The starting design is a nanobody that lies side-on against its target, a putative Zn-ribbon nucleic-acid-binding protein from Halobacteriales, using its framework as well as its three CDRs. Nothing here rests on measured affinities: the structures and the outcomes are all predictions.

Target sequence: MTRDVGFDDFLDAVEAGDPQYLVDNDGRTHLPPMPYDPATGEKGLTERPVPEPGEILTHTTTQIATPQFEDDTPYVTAVASFGPVDITGQLRDISPENVEIGQAVTLGVERSETRDERVLVFYPA

Starting nanobody: QVQLQESGGGLVQAGGSLRLSCAASGSVSYWSFLTWYRQAPGKQREWVATMDQGGGTIYASSVEGRFTLSRDNAKNTVYLQMNSLKPEDTAVYYCNLLAGGREYWGQGTQVTVSS

Folding the sequences together gives this model.
Amino acid sequence: MTRDVGFDDFLDAVEAGDPQYLVDNDGRTHLPPMPYDPATGEKGLTERPVPEPGEILTHTTTQIATPQFEDDTPYVTAVASFGPVDITGQLRDISPENVEIGQAVTLGVERSETRDERVLVFYPA
Amino acid sequence: QVQLQESGGGLVQAGGSLRLSCAASGSVSYWSFLTWYRQAPGKQREWVATMDQGGGTIYASSVEGRFTLSRDNAKNTVYLQMNSLKPEDTAVYYCNLLAGGREYWGQGTQVTVSS
């Protein structure tokens, strides 16, 4: 079974409560993680803890009319800053009308009921 | 397996437009996010814009109002329409796809905006 080492490792760390981001030799941050720098091909990046809570930078609410996604809608997609990194995920445990820019969130992972795959999520802090 | 190929980059004058494409080879039935990132020389990679599977879009504040995501499901392609380009938009642009519990990256396409 082929594992996406960088991304699957990140999700495992989120589930363990210890998410990490990567820093290159020039001090630049990398998330979502890549196993190498795509511009240079360099490897050997250093891990650093993702600081929590994060802060919502922007969000959108999606309505899907098709039956195959009916159980997943409506949902909120957001980008949140966690210190030096920005992470995209779906919000949980808050009504879409109550989501605010600047809101504090924690990072989590859930399995999608529809597709049995792991999804990055944010919980209100 | 999925492979992503970015195209549409190039040299353009400030105020001009480009449309980037991120084409997926293979069949992609379900995906969570398709995201554009960019990286300028000597800078960290910057999030630009994200489309979720339902067609919802969100943009970094530096590009909102100038860049627009769209998709053509028949071609398995997501487009980034970049209008009113500025020299600070100069970067390699990468597409990223989260699909089927996996992450895929393209090789990048260079965008250069001259003053």
């Amino acid at each position: 079974m082929t594992r996406d080492v960088g991304f699957d490792d990140f999700l495992d760390a989120v589930e363990a409560g210890d998410p990490q981001y990567l820093v290159d030799n020039d001090g630049r941050t990398h998330l979502p993680p890549m196993p190498y720098d795509p511009a240079t091909g360099e490897k050997g990046l250093t891990e650093r803890p993702v600081p929590e809570p994060g802060e919502i930078l922007t969000h959108t609410t999606t309505q899907i009319a098709t039956p195959q996604f009916e159980d997943d809608t409506p949902y909120v997609t957001a980008v949140a800053s966690f210190g030096p990194v920005d992470i995209t995920g779906q919000l949980r445990d808050i009504s879409p009308e109550n989501v605010e820019i600047g809101q504090a969130v924690t990072l989590g992972v859930e399995r999608s009921e529809t597709r049995d795959e792991r999804v990055l999520v944010f919980y209100p802090a | 397996q999925v492979q992503l190929q970015e195209s549409g980059g190039g040299l353009v004058q400030a105020g001009g437009s480009l449309r980037l494409s991120c084409a997926a080879s293979g069949s992609v039935s379900y995906w969570s996010f398709l995201t554009w990132y960019r990286q300028a020389p000597g800078k960290q990679r910057e999030w630009v814009a994200t489309m979720d599977q339902g067609g919802g879009t969100i943009y970094a504040s530096s590009v909102e109002g100038r860049f627009t995501l769209s998709r053509d499901n028949a071609k398995n392609t997501v487009y980034l329409q970049m209008n009113s380009l500025k020299p600070e938009d100069t970067a390699v642009y990468y597409c990223n796809l989260l699909a089927g519990g996996r992450e895929y990256w393209g090789q990048g396409t260079q965008v250069t905006v001259s003053s």

Numbering runs sequentially along each chain and follows no antibody scheme. The nanobody's F33, W47, D52 and I58 cover the target's strands, around T58 to T62, Y75 to V79 and T88 to Q90. From CDR3, L98 and E103 meet the target's helical F7, while framework residues Y37, Q44, R45 and W105 line the target loop from R28 to M34. Each round is compared with the reference, the best design so far.

## Round 1: Y30F

Y30F, in CDR1, is predicted to impair binding. The tyrosine rests against target F69 and R115, and phenylalanine keeps the ring while giving up the hydroxyl. The variant cannot be placed reliably on the target, so the contacts leave the loss unexplained.

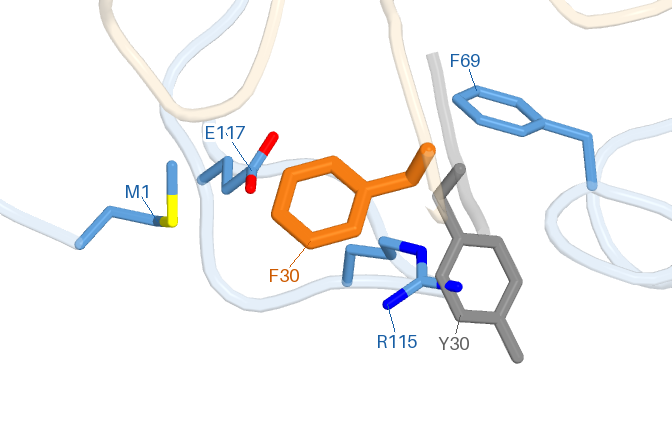
Y30F, with the old side chain in gray, the new one in orange and target residues including F69, R115 and E117 in blue. Here and below, any dashes link polar atoms that lie close in one sampled model; the text goes by what most predictions agree on, which may be fewer bonds.

## Round 2: Q53R

The CDR2 replacement Q53R is inferior by the score. Glutamine lies against target F69, whereas the arginine variant has no dependable pose. A longer, charged side chain may be a poorer neighbour for that ring, and the starting design remains the reference.

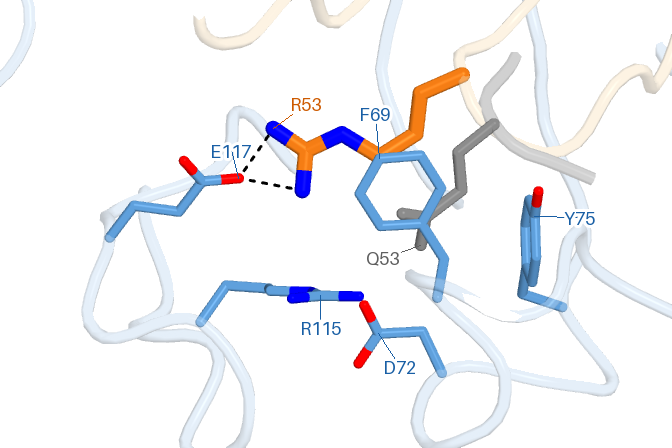
Q53R with target F69, D72, Y75, R115 and E117.

## Round 3: I58M

I58M, also in CDR2, is predicted to improve binding and is carried forward. Methionine keeps isoleucine's contacts with target T58, H59, T60, A78 and V79 and also reaches T77. Its flexible, unbranched chain probably follows the surface of these strands more closely.

The neighbours adjust too. Binder W47 picks up target D86, while target Y75 loses its packing with binder D52 and its hydrogen bond to the binder's G54 backbone.

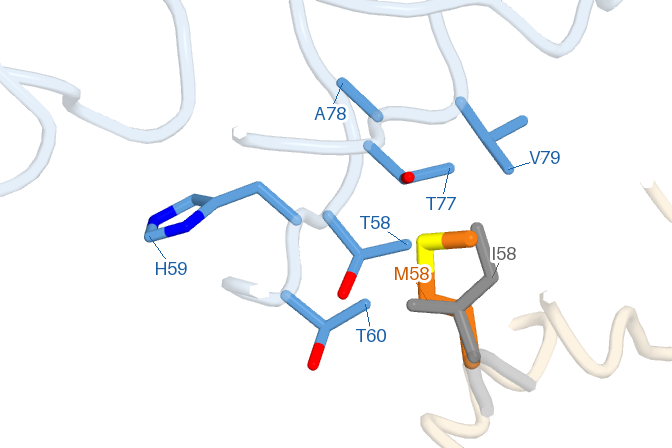
I58M among target T58, H59, T60, T77, A78 and V79.

## Round 4: G56I

G56I is predicted to be very harmful. This CDR2 glycine only grazes target T60, and with isoleucine the complex becomes uncertain. There may be no room for a branched side chain, or the loop may need glycine's backbone freedom.

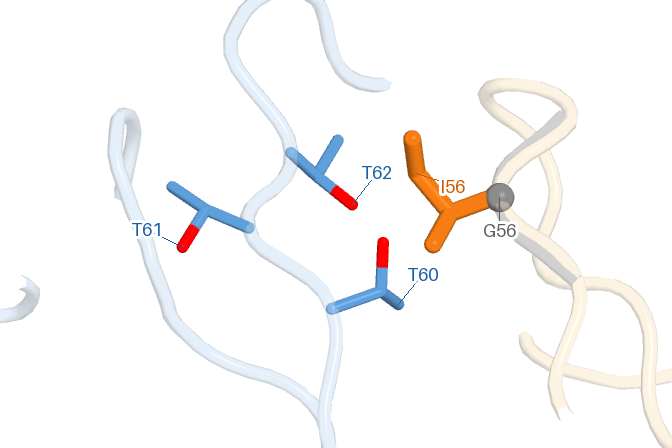
G56I laid onto the earlier design's pose, with target T60, T61 and T62.

## Round 5: Y30F

Tried on the M58 background, Y30F is again inferior by the score. In this reference the tyrosine lies against target R115 and E117 and hydrogen-bonds to E117. Losing that bond could contribute, though the phenylalanine model is too uncertain to show it.

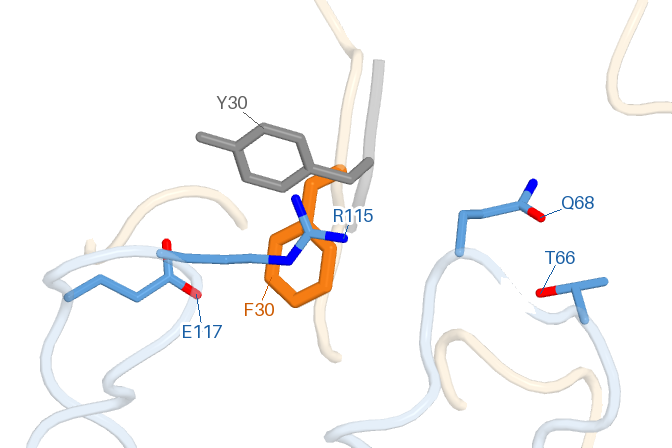
Y30F with target T66, Q68, R115 and E117.

## Round 6: T50Y

Binding is predicted to be impaired by T50Y. The small CDR2 threonine makes only glancing contact with target V79 and T88, and the variant finds no convincing pose. Light contact need not mean spare room, and a tyrosine ring may crowd this spot.

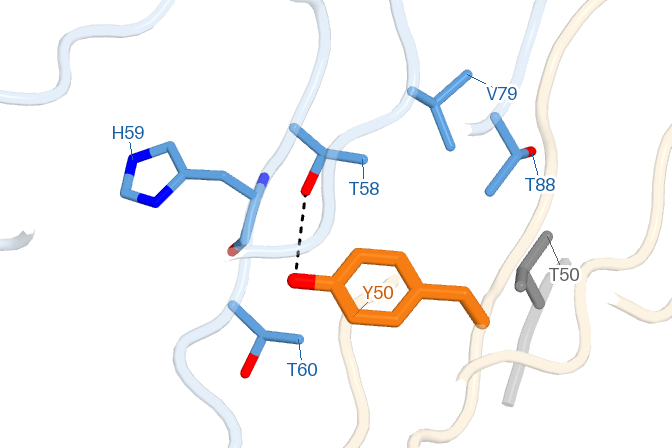
T50Y with target T58, H59, T60, V79 and T88.

## Round 7: M58Y

M58Y is far inferior to the reference by the score. Methionine spans the target strands at T58 to T60 and T77 to V79, but the tyrosine variant cannot be positioned with confidence. A broad, rigid ring presumably fails to fit where an aliphatic chain does.

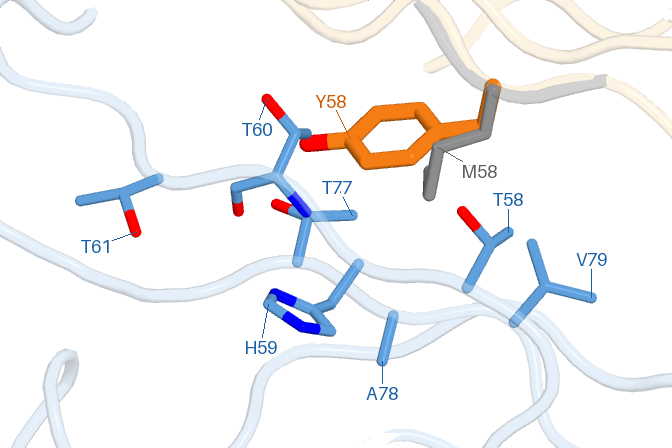
M58Y laid onto the earlier design's pose, with target T58 to T61 and T77 to V79.

## Round 8: L98F

In CDR3, L98F is predicted to impair binding severely. Leucine sits against target F7, and although two phenyl rings can pair well, no reliable complex emerges. The likely difficulty is the larger, flatter shape, since both side chains are hydrophobic.

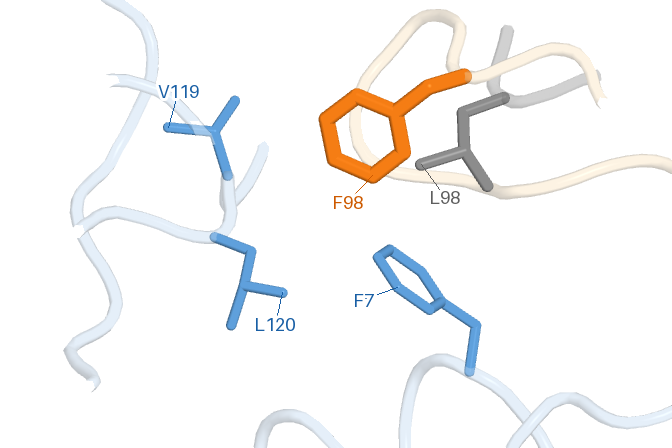
L98F with target F7, V119 and L120.

## Round 9: E103K

The charge reversal E103K is predicted to be harmful. Glutamate lies on target F7 and P32, and in the starting model it also sits near the like charge of target D4. Lysine might seem a natural partner for that aspartate, yet its placement is unresolved. Perhaps this nonpolar patch accommodates a positive charge even less well than a negative one.

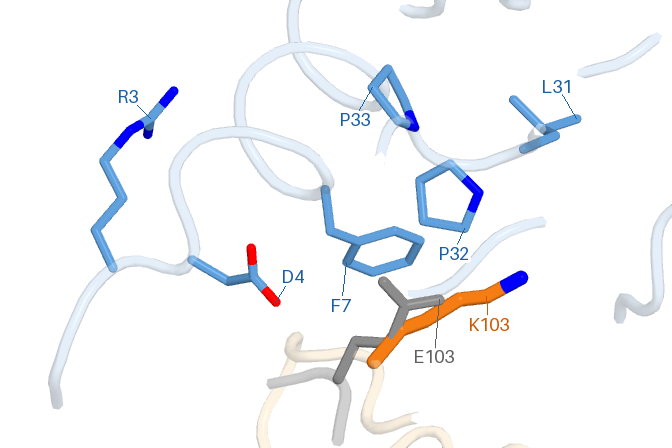
E103K with target R3, D4, F7 and L31 to P33.

## Round 10: F33N

F33N, in CDR1, is predicted to do great harm. Phenylalanine covers target T77, T88 and G89, and the asparagine variant has no trustworthy pose. A small polar amide probably cannot replace the flat surface that a ring lays across these strands.

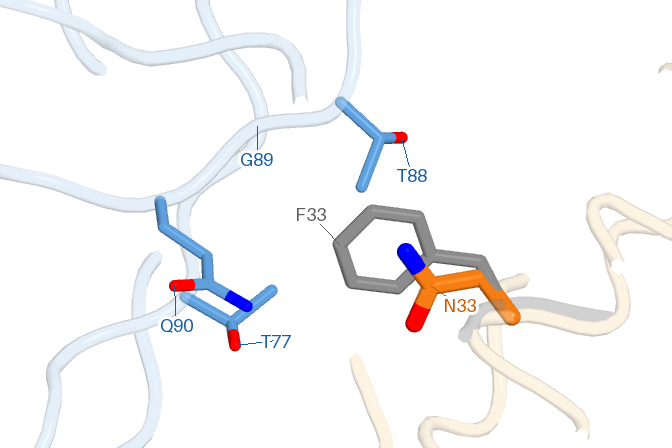
F33N laid onto the earlier design's pose, with target T77, T88, G89 and Q90.

## Round 11: D52T

By the score, D52T is markedly inferior. This CDR2 aspartate hydrogen-bonds to target T62 and T77, and without it the arrangement of the complex is in doubt. Threonine is polar too, but its single hydroxyl is unlikely to bridge those partners as a carboxylate can.

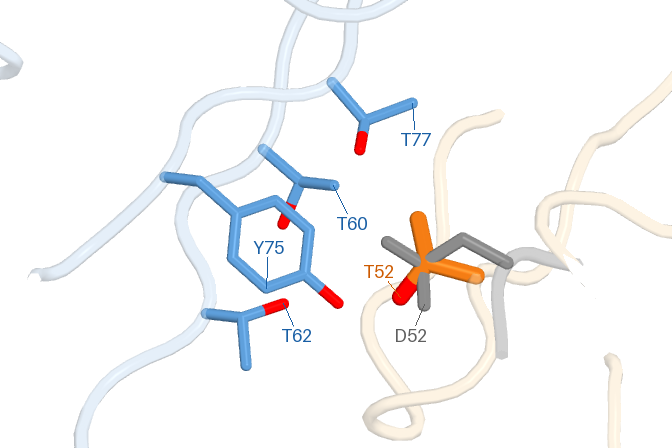
D52T with target T60, T62, Y75 and T77.

## Round 12: M58Q

M58Q is predicted to impair binding greatly, so methionine stays. Glutamine has similar length and flexibility, yet gives no credible pose on the target patch around T60 and V79. Together with the isoleucine and tyrosine results, this suggests that the site needs nonpolar character as well as a suitable shape.

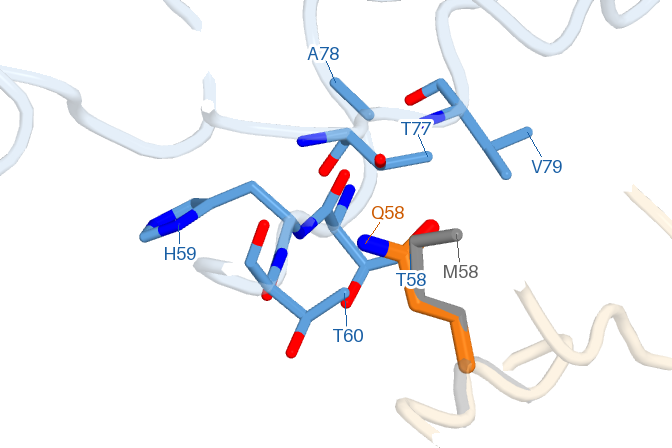
M58Q laid onto the earlier design's pose, with target T58 to T60 and T77 to V79.

## Round 13: E103L

E103L is predicted to improve binding substantially and joins M58 in the reference. Where glutamate rests on target F7 and P32, leucine rests on F7 and hydrogen-bonds through its backbone to target D4. That bond needs no particular side chain, and glutamate makes it in the starting model. Since lysine is unfavorable here, the gain more plausibly comes from putting an uncharged, hydrophobic group beside the target's phenyl ring.

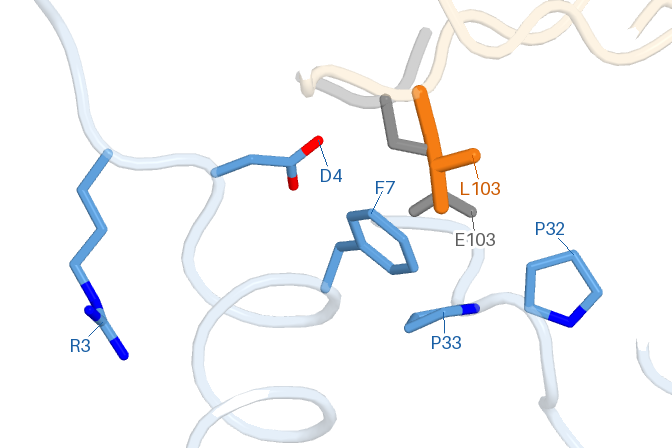
E103L with target R3, D4, F7, P32 and P33.

## Round 14: F33Y

F33Y is predicted to be helpful and is kept. The ring stays on target T77 and T88 but leaves G89, and binder Y30 loses a contact with target Q68. Keeping an aromatic residue fits the asparagine result. The added hydroxyl has no modelled hydrogen bond to the target, however, so the contacts do not account for the gain.

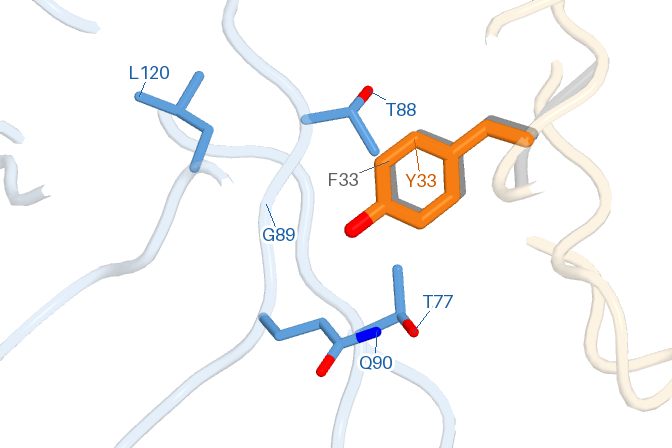
F33Y with target T77, T88, G89, Q90 and L120.

## Round 15: Y30F

With Y33, M58 and L103 in place, Y30F is predicted to be harmless but brings no advantage, and tyrosine is retained. Phenylalanine gives up a hydrogen bond to target R115, still lies against that residue, and adds target Q68 and F69. Meanwhile binder S32 forms a hydrogen bond to target R115, and binder Q53 meets target F69. These contacts may compensate, or the improved interface may simply tolerate a replacement that earlier backgrounds do not.

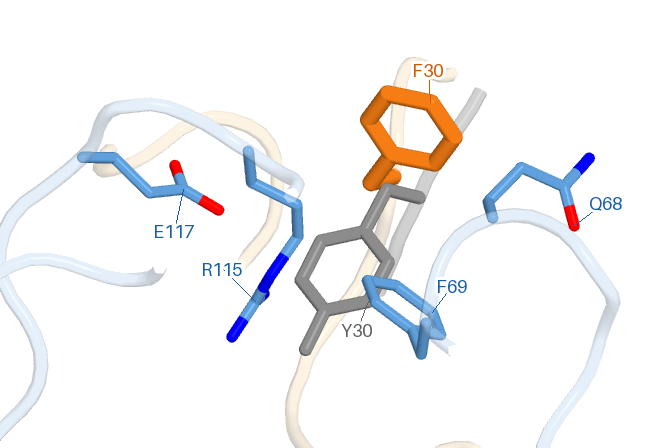
Y30F with target Q68, F69, R115 and E117.

## Round 16: T57I

T57I leaves predicted binding essentially unchanged and is not adopted. Either side chain at this CDR2 position merely brushes target T60, which probably explains the indifference. Elsewhere, binder Q44 gains a contact with target R28, without evident benefit.

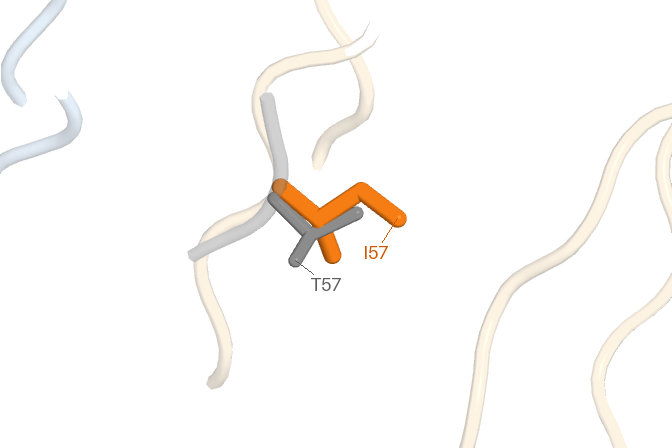
T57I, with no target residue close enough to be drawn.

## The resulting design

The best design overall combines F33Y, I58M and E103L. It is far superior to the start by the score, though its modelled interface carries only moderate confidence.

Final nanobody: QVQLQESGGGLVQAGGSLRLSCAASGSVSYWSYLTWYRQAPGKQREWVATMDQGGGTMYASSVEGRFTLSRDNAKNTVYLQMNSLKPEDTAVYYCNLLAGGRLYWGQGTQVTVSS

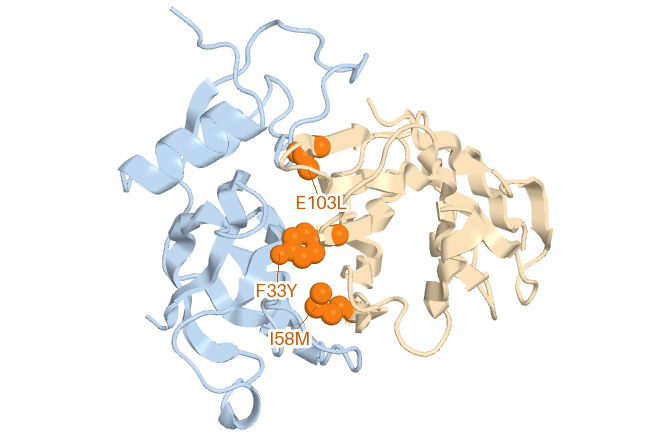
The whole final complex, with the target in pale blue, the binder in pale orange and the side chains that differ from the start as orange spheres.

## What this target wants

On the target's strands, the predictions favor a binder with a flexible, nonpolar methionine at 58, an aromatic ring at 33, preferably tyrosine, and an aspartate at 52 to hydrogen-bond with target T62 and T77. Beside target F7, they favor leucine at binder positions 98 and 103. Tyrosine is the safer choice at binder position 30, since phenylalanine matches it only in the most improved background. The binder's framework also carries part of the interface, with W47 on the strands and Y37, Q44, R45, Y94 and W105 along the target loop around P32, although no round tests these residues.

The predictions argue against added bulk at binder positions 50, 56 and 98, tyrosine at 58, polar amides at 33 or 58, threonine at 52, arginine at 53 and either charge at 103. Overall they favor closely fitting hydrophobic side chains on the strands and beside target F7, with the hydrogen bonds of binder D52 left intact.